Interviewer: The target is a SHOCT domain-containing protein from Bacillus.

Target sequence: MAFLFTNEEVYNSAFGKKRRASGAFRKTYYAAQPLLGKKNQVIMEAIFGVLNDKKFGTQGLLIATKENLYHIADKAGAHRIISWSYNEITSITILKETFTGFQIDLKTHKEEFLIKGIQEGDHDKFVNYVRKEIQTAQKNNDPSPAQSTHQHLSDFDMIASEIRKYAELKEEGLLTEEEFTAKKKQLLKL

Starting binder: MKDILDMNDEELAKVMKEHIREDPQSAEWAKMLLSRYRKSKDPGLREALKNNMSGLYEKYLFRQQ

Predicted complex (target, then binder):
């Protein structure tokens, strides 16, 4: 069933636009989906650009979910993921358009990141969404965001959250009692 | 052929349940996307969930070639 390939239009589902995305964009998007799916993350906005990490640039998708910001690259069969919690981001700013595309400056408490050559994706909509999520994270007034990367507390909370998600699937008839019990045992390593 | 983005909730659920049955590799997160869509009242989140389901379905179609 190939409903999107009858003409030159190619589906760009993450952005709601019906236009042909570049091969590099599509390849990276399809590599990102299972990685984000395993994290139960929904792509809210995405743009395609080069992340400058001091010495080298890595082309990939800058992806905003409700929980985190990600940069995901699919380079030579290897996947590189960098993530930021909205609590650790202090600002995101659109810089002037260059010959190669738009630039975005991303500042955290620890570092500054530059994303360059943005030509694919709605950079205004992306930045507006990320700013909204940063503001929401700040208003929650959580005193622990600087240490939220520590594993001890998040491991227990992650397991409980996963079990709750599967219980909801069972309530909806999308998962049988047997499947839920098996998954619960898997998550608890029993 | 109707674009997933143009489907109503009943049509979308039908197509996604067929996908879940046909593609075990993506079935788990396809179920989660559909579940969140059915529960969400936020138009922005609903749009994002439909986009994510459509992209997942497109990946499935590419793999079948």
């Amino acid at each position: 069933m190939a409903f999107l390939f009858t003409n030159e239009e190619v589906y760009n589902s993450a952005f709601g636009k019906k236009r042909r995305a570049s091969g590099a964009f599509r390849k990276t998007y399809y590599a990102a989906q299972p990685l984000l799916g395993k994290k139960n993350q929904v792509i809210m906005e995405a743009i395609f650009g080069v992340l400058n990490d001091k010495k080298f640039g890595t082309q990939g998708l800058l992806i905003a979910t409700k929980e985190n910001l990600y940069h995901i690259a699919d380079k030579a069969g290897a996947h590189r993921i960098i993530s930021w919690s909205y609590n650790e981001i202090t600002s995101i700013t659109i810089l002037k358009e260059t010959f190669t595309g738009f630039q975005i400056d991303l500042k955290t408490h620890k570092e500054e990141f530059l994303i360059k050559g943005i030509q694919e994706g709605d950079h205004d909509k992306f930045v507006n969404y990320v700013r909204k999520e940063i503001q929401t994270a700040q208003k929650n007034n959580d005193p622990s965001p600087a240490q939220s990367t520590h594993q001890h507390l998040s491991d227990f909370d992650m397991i409980a959250s996963e079990i709750r998600k599967y219980a909801e699937l069972k309530e909806e008839g999308l998962l049988t009692e047997e499947e839920f019990t098996a998954k619960k045992k898997q998550l608890l390593k029993l | 052929m109707k674009d997933i983005l143009d489907m109503n909730d009943e049509e979308l659920a039908k197509v996604m349940k067929e996908h879940i049955r046909e593609d075990p590799q993506s079935a788990e997160w396809a179920k989660m996307l559909l579940s969140r869509y059915r529960k969400s009242k936020d138009p922005g989140l609903r749009e994002a969930l439909k986009n994510n389901m459509s992209g997942l379905y497109e990946k499935y179609l590419f793999r079948q070639q």

All structures and outcomes here are model predictions, not experimental results.

Is G55E/Y57F a help, a hindrance, or neither for binding?

Designer: A large predicted hindrance, leaving no reliable pose. On helix 3, G55 grazes the target's Y11, Y29, Y30 and Q33, while Y57 rests against target F3. Glutamate may not fit that aromatic cluster, though either substitution could be responsible.

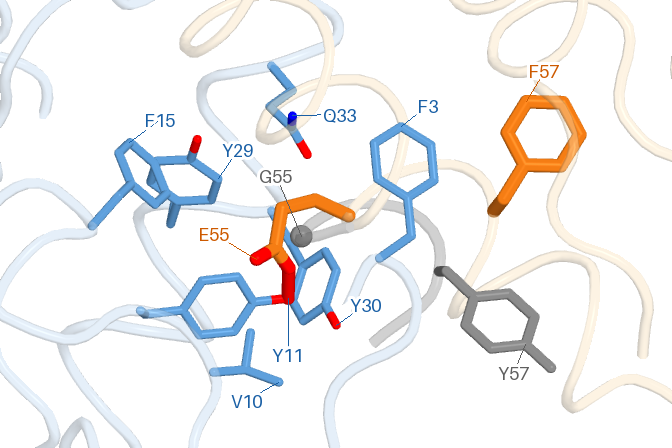
G55E/Y57F near target F3, Y11, Y29 and Y30, with old side chains gray, new ones orange and target residues blue. Each close-up shows one of several predicted models, with close polar atoms joined by dashes; a bond that most other predictions lack is treated as absent in the text.

Interviewer: True or false: K39Q/K59Y weakens binding.

Designer: False; predicted binding improves, making this the best design so far. The pose shifts, and Y59 on helix 3 reaches target P34 as well as Y30, plausibly because a ring suits those flat surfaces. On helix 2, Q39 gives up lysine's salt bridges to target E168 and E172, apparently an affordable loss.

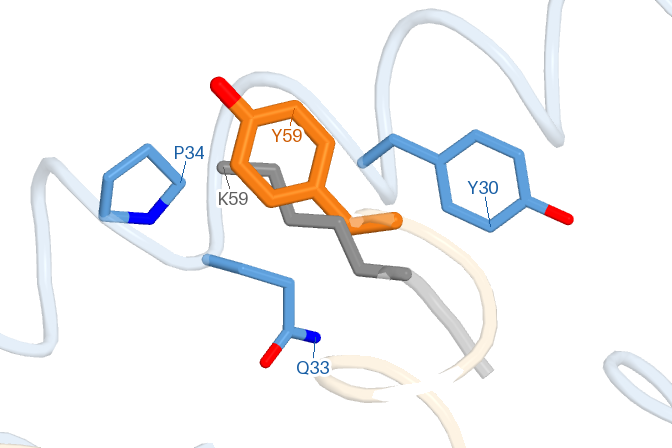
K59Y beside target Y30, Q33 and P34.

Interviewer: Building on that, might M32L/G44F bind more poorly?

Designer: Yes, far poorer binding is expected, with no dependable pose. M32 on helix 2 lies against target N40, and G44 on helix 3 skims target M44. Branched leucine or bulky phenylalanine may fit badly.

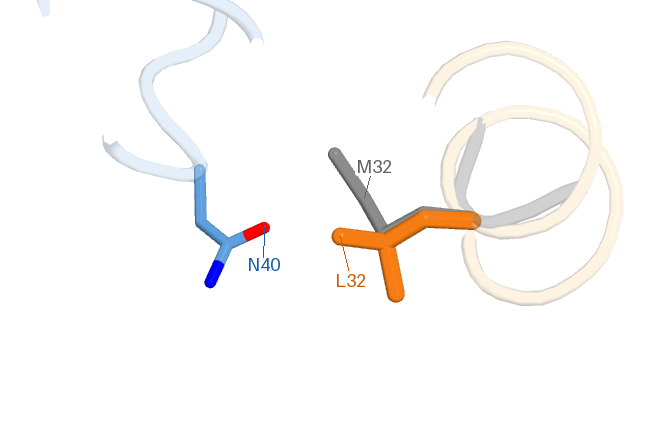
M32L by target N40, with the variant overlaid on the earlier pose.

Interviewer: Is W29Y/G44D favourable?

Designer: Yes, it is predicted to be, and becomes the best design so far. The pose shifts, and binder Y29 on helix 2 keeps tryptophan's packing against target L36 and G37 while adding a hydrogen bond to the Q41 backbone. That bond may explain the gain, since D44, like glycine, only brushes target M44.

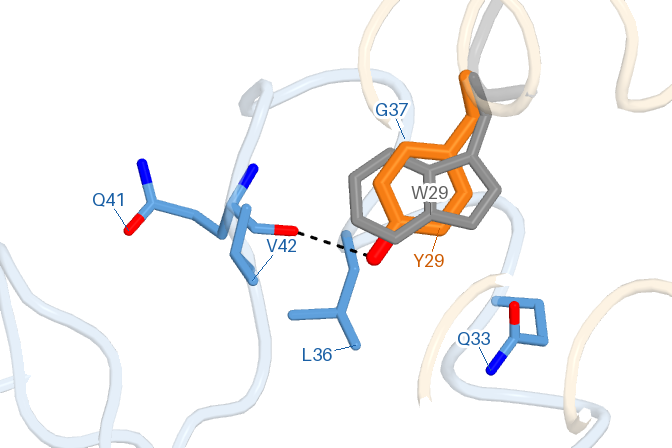
W29Y among target L36, G37 and Q41, with the old binder overlaid on the new pose.

Interviewer: Is Y29E/E58L worse than that?

Designer: Yes, far worse in the prediction. Binder E29 keeps target G37 but loses L36 and the Q41 bond, suggesting the ring matters. L58 on helix 3 trades a faint touch on target Y30 for V10, while the shifted binder lets go of target L174.

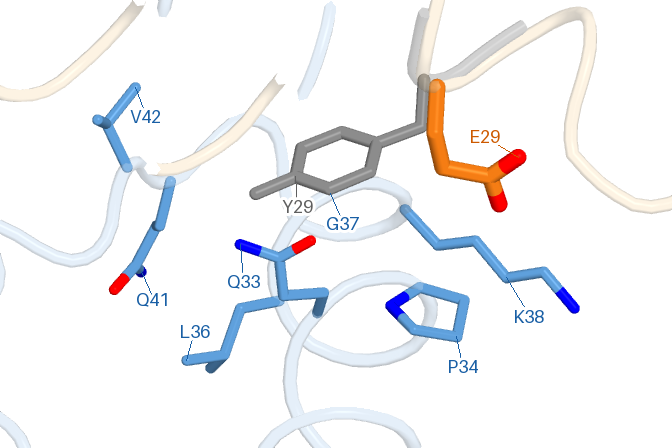
Y29E near target L36, G37 and Q41.

Interviewer: Your verdict on I20G/F62D?

Designer: A major predicted hindrance; no convincing pose emerges. I20 on helix 1 contacts target L174, and F62 on helix 3 contacts target Y30. Both hydrophobic side chains disappear, and glycine may also loosen the helix.

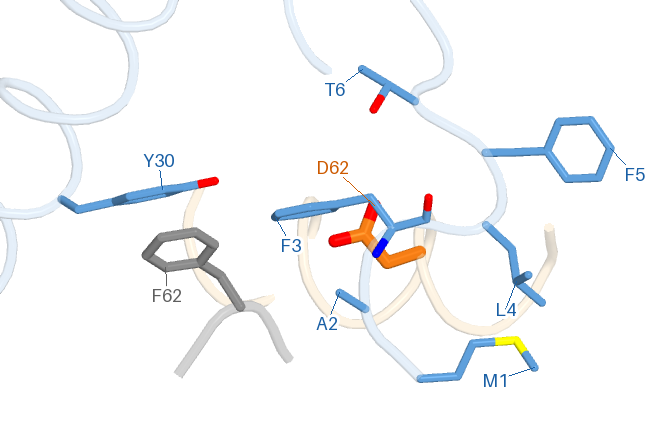
F62D near target Y30, with the variant overlaid on the earlier pose.

Interviewer: True or false: L33V/A48K binds less well.

Designer: True, much less well by prediction. On helix 2, V33 loses leucine's light contact with target V42. On helix 3, K48 keeps alanine's contact with target M44 and adds a salt bridge to target E45. But the pose shifts and the Q41 bond breaks, which may outweigh that bridge.

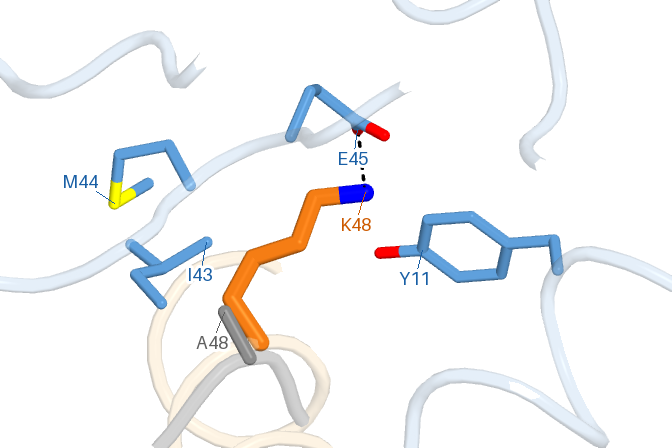
A48K beside target M44 and E45.

Interviewer: Might L33F/Q39E be expected to bind more poorly?

Designer: Yes, much poorer binding is expected. F33 sits more fully against target V42, but E39 loses the contact glutamine has by now made with target K165, perhaps repelled by nearby E168. In the altered pose, binder Y29 also loses target L36 and Q41.

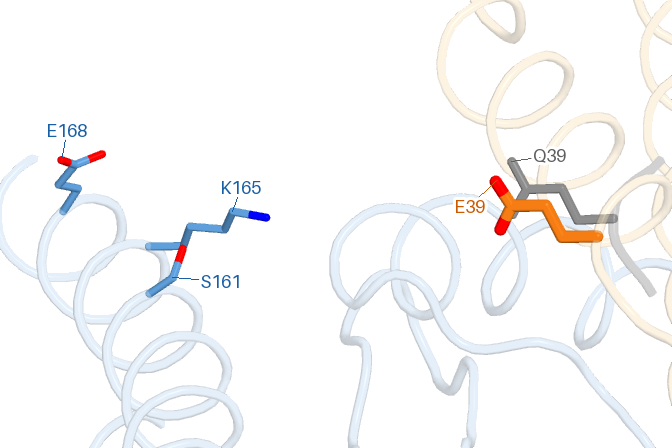
Q39E near target K165 and E168.

Interviewer: Is N52V/Y59D favourable?

Designer: No, it is predicted to be strongly unfavourable, without a trustworthy pose. N52 on helix 3 nestles against target V42 and I43 and hydrogen-bonds to the I43 backbone, which valine's side chain cannot do. Aspartate removes the ring lying on target Y30 and Q33. Either loss could suffice.

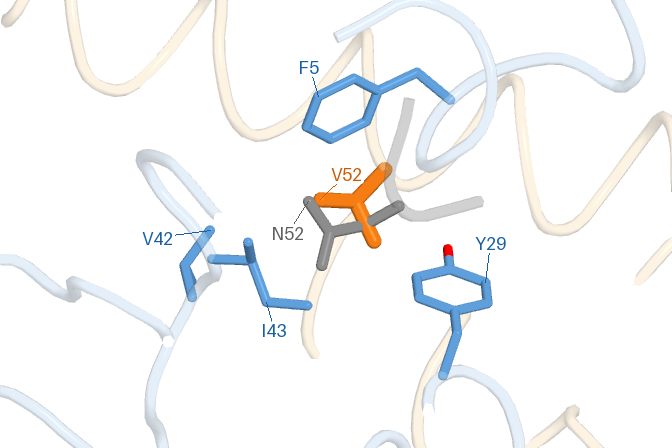
N52V beside target V42 and I43.

Interviewer: Is K31A/L45Q worse than the best design so far?

Designer: Yes, the prediction is far worse. K31 on helix 2 touches target L174 and hydrogen-bonds to its backbone; alanine contacts only L175. On helix 3, polar Q45 just grazes target M44 and K66, where leucine packs against M44. Both hydrophobic patches probably end up less well covered.

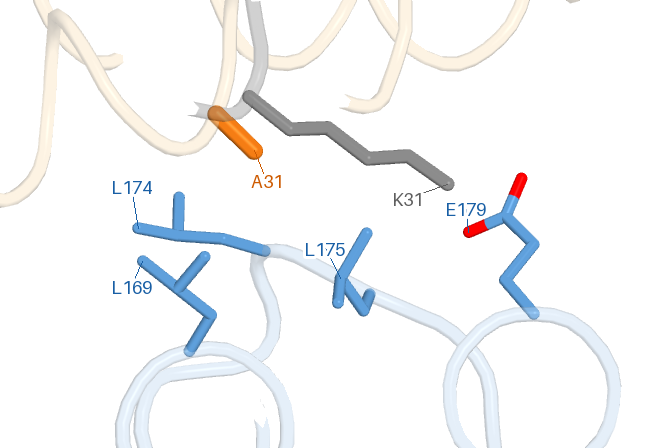
K31A beside target L174 and L175.

Interviewer: Does D3F/M32S/N51M/Y59F help or hinder?

Designer: It hinders greatly, the model suggests. In the binder's opening loop, F3 swaps a faint touch on target N7 for L4 and F5. S32 trades packing on target N40 and V42 for a hydrogen bond to N40. M51 on helix 3 moves from target S13 to Y11, and F59 exchanges target Q33 for P34. These mixed changes single out no cause.

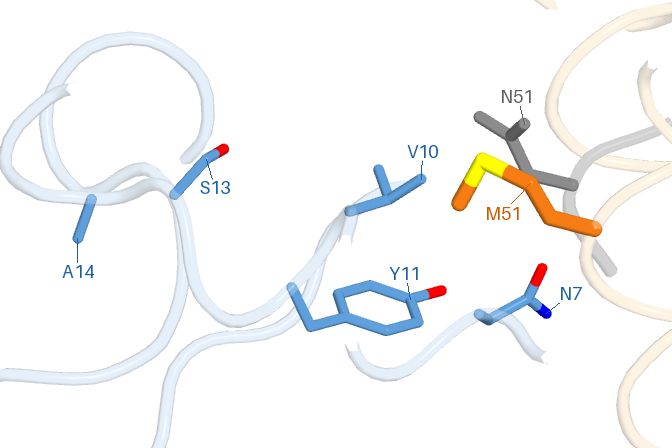
N51M near target Y11 and S13.

Interviewer: True or false: Q25E/L45F/A48I/F62Y weakens binding.

Designer: False; it is predicted to bind better and becomes the best design so far. F45 keeps target M44 and adds K66, while I48 puts a larger hydrophobic group against M44. Y62 stays on target Y30, and binder position 25 has no lasting contact either way. Fuller coverage around M44 is a plausible reason, though no substitution is isolated.

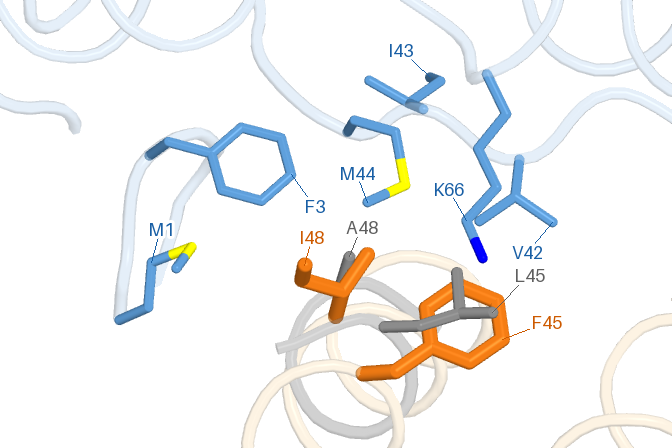
L45F/A48I around target M44 and K66.

Interviewer: From there, might L5Q/Y59F bind more poorly?

Designer: Yes, far poorer binding is expected. Position 5, in the binder's opening loop, skims target T6 either way. F59 keeps target Y30 but loses Q33 and P34 as the pose shifts. Both candidates with Y59F lose Q33, hinting that the hydroxyl helps seat the ring, although both carry other substitutions.

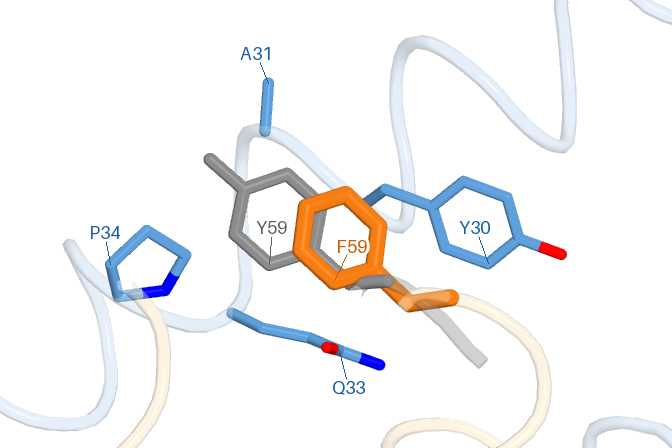
Y59F beside target Y30, Q33 and P34.

Interviewer: Is L5A/R38E/Q39Y/Y62L favourable?

Designer: No, it is predicted to be unfavourable. On helix 2, R38's salt bridge to target E172 gives way to a glutamate touching K165 but close to E168, where repulsion is likely. Y39 leaves target K165 and E168 for M158 and S161, hydrogen-bonding to the M158 backbone. L62 only brushes target Y30, and A5 loses target T6.

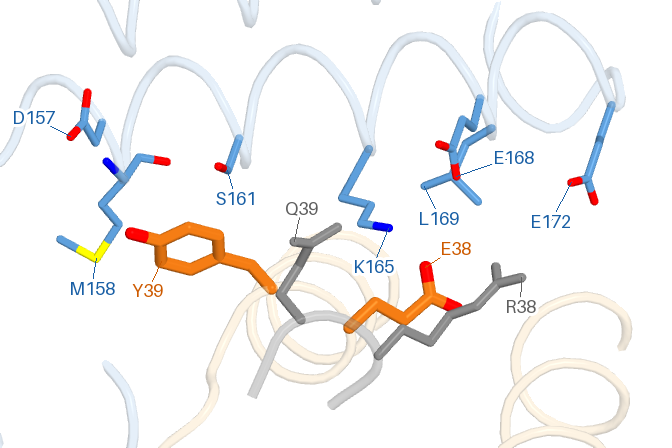
R38E/Q39Y near target M158, K165, E168 and E172.

Interviewer: Is F45Y/G55I worse than the best design so far?

Designer: Yes, far worse by prediction. Y45 retains target M44 and K66. I55 presses against target Y11 and Y29, where glycine makes only light contact with Y29 and Q33, and binder Y59 loses target Q33. Together with G55E, this suggests there is little room at 55.

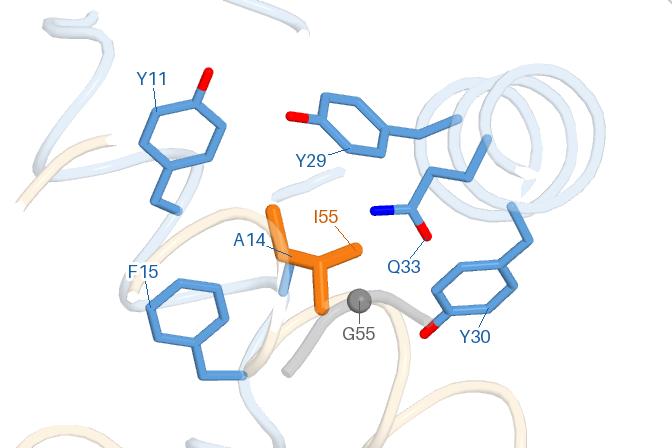
G55I among target Y11, Y29 and Q33.

Interviewer: Which design is best overall?

Designer: The one combining K39Q/K59Y, W29Y/G44D and Q25E/L45F/A48I/F62Y. It is predicted to bind far better than the start, with a confidently modelled interface.

Final binder: MKDILDMNDEELAKVMKEHIREDPESAEYAKMLLSRYRQSKDPDFREILKNNMSGLYEYYLYRQQ

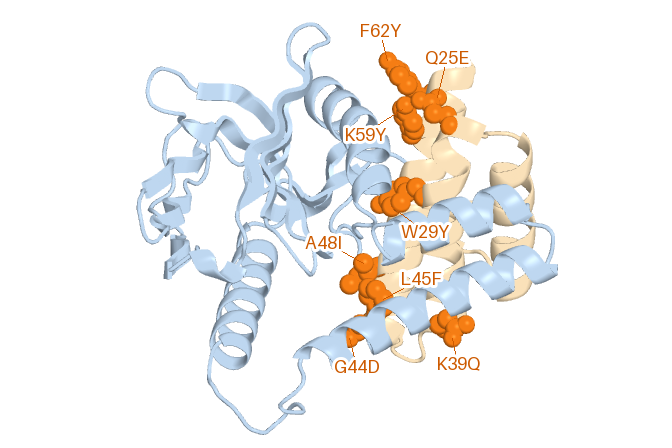
The final complex, with the target pale blue, the binder pale orange and side chains that differ from the start as orange spheres.

Interviewer: What does this target want from a binder?

Designer: On helix 3, the predictions favour hydrophobic F45, I48 and L49 over target V42, M44 and K66, with N52 bonding to the I43 backbone. They favour tyrosine at 59 against target Y30, Q33 and P34, an aromatic at 62, and glycine at 55.

On helix 2, they favour tyrosine at 29 for target G37 and the Q41 backbone, methionine at 32 by target N40, and lysine at 31 along target L169 and L175. Binder E28 and R38 pair with target K183 and E172, while neutral Q39 meets target K165 and E168.

Since substitutions come in groups, these preferences are inferences. The predictions argue against crowding binder position 55, removing backbone hydrogen bonds, placing acids near target E168, and replacing the interface rings with charged side chains.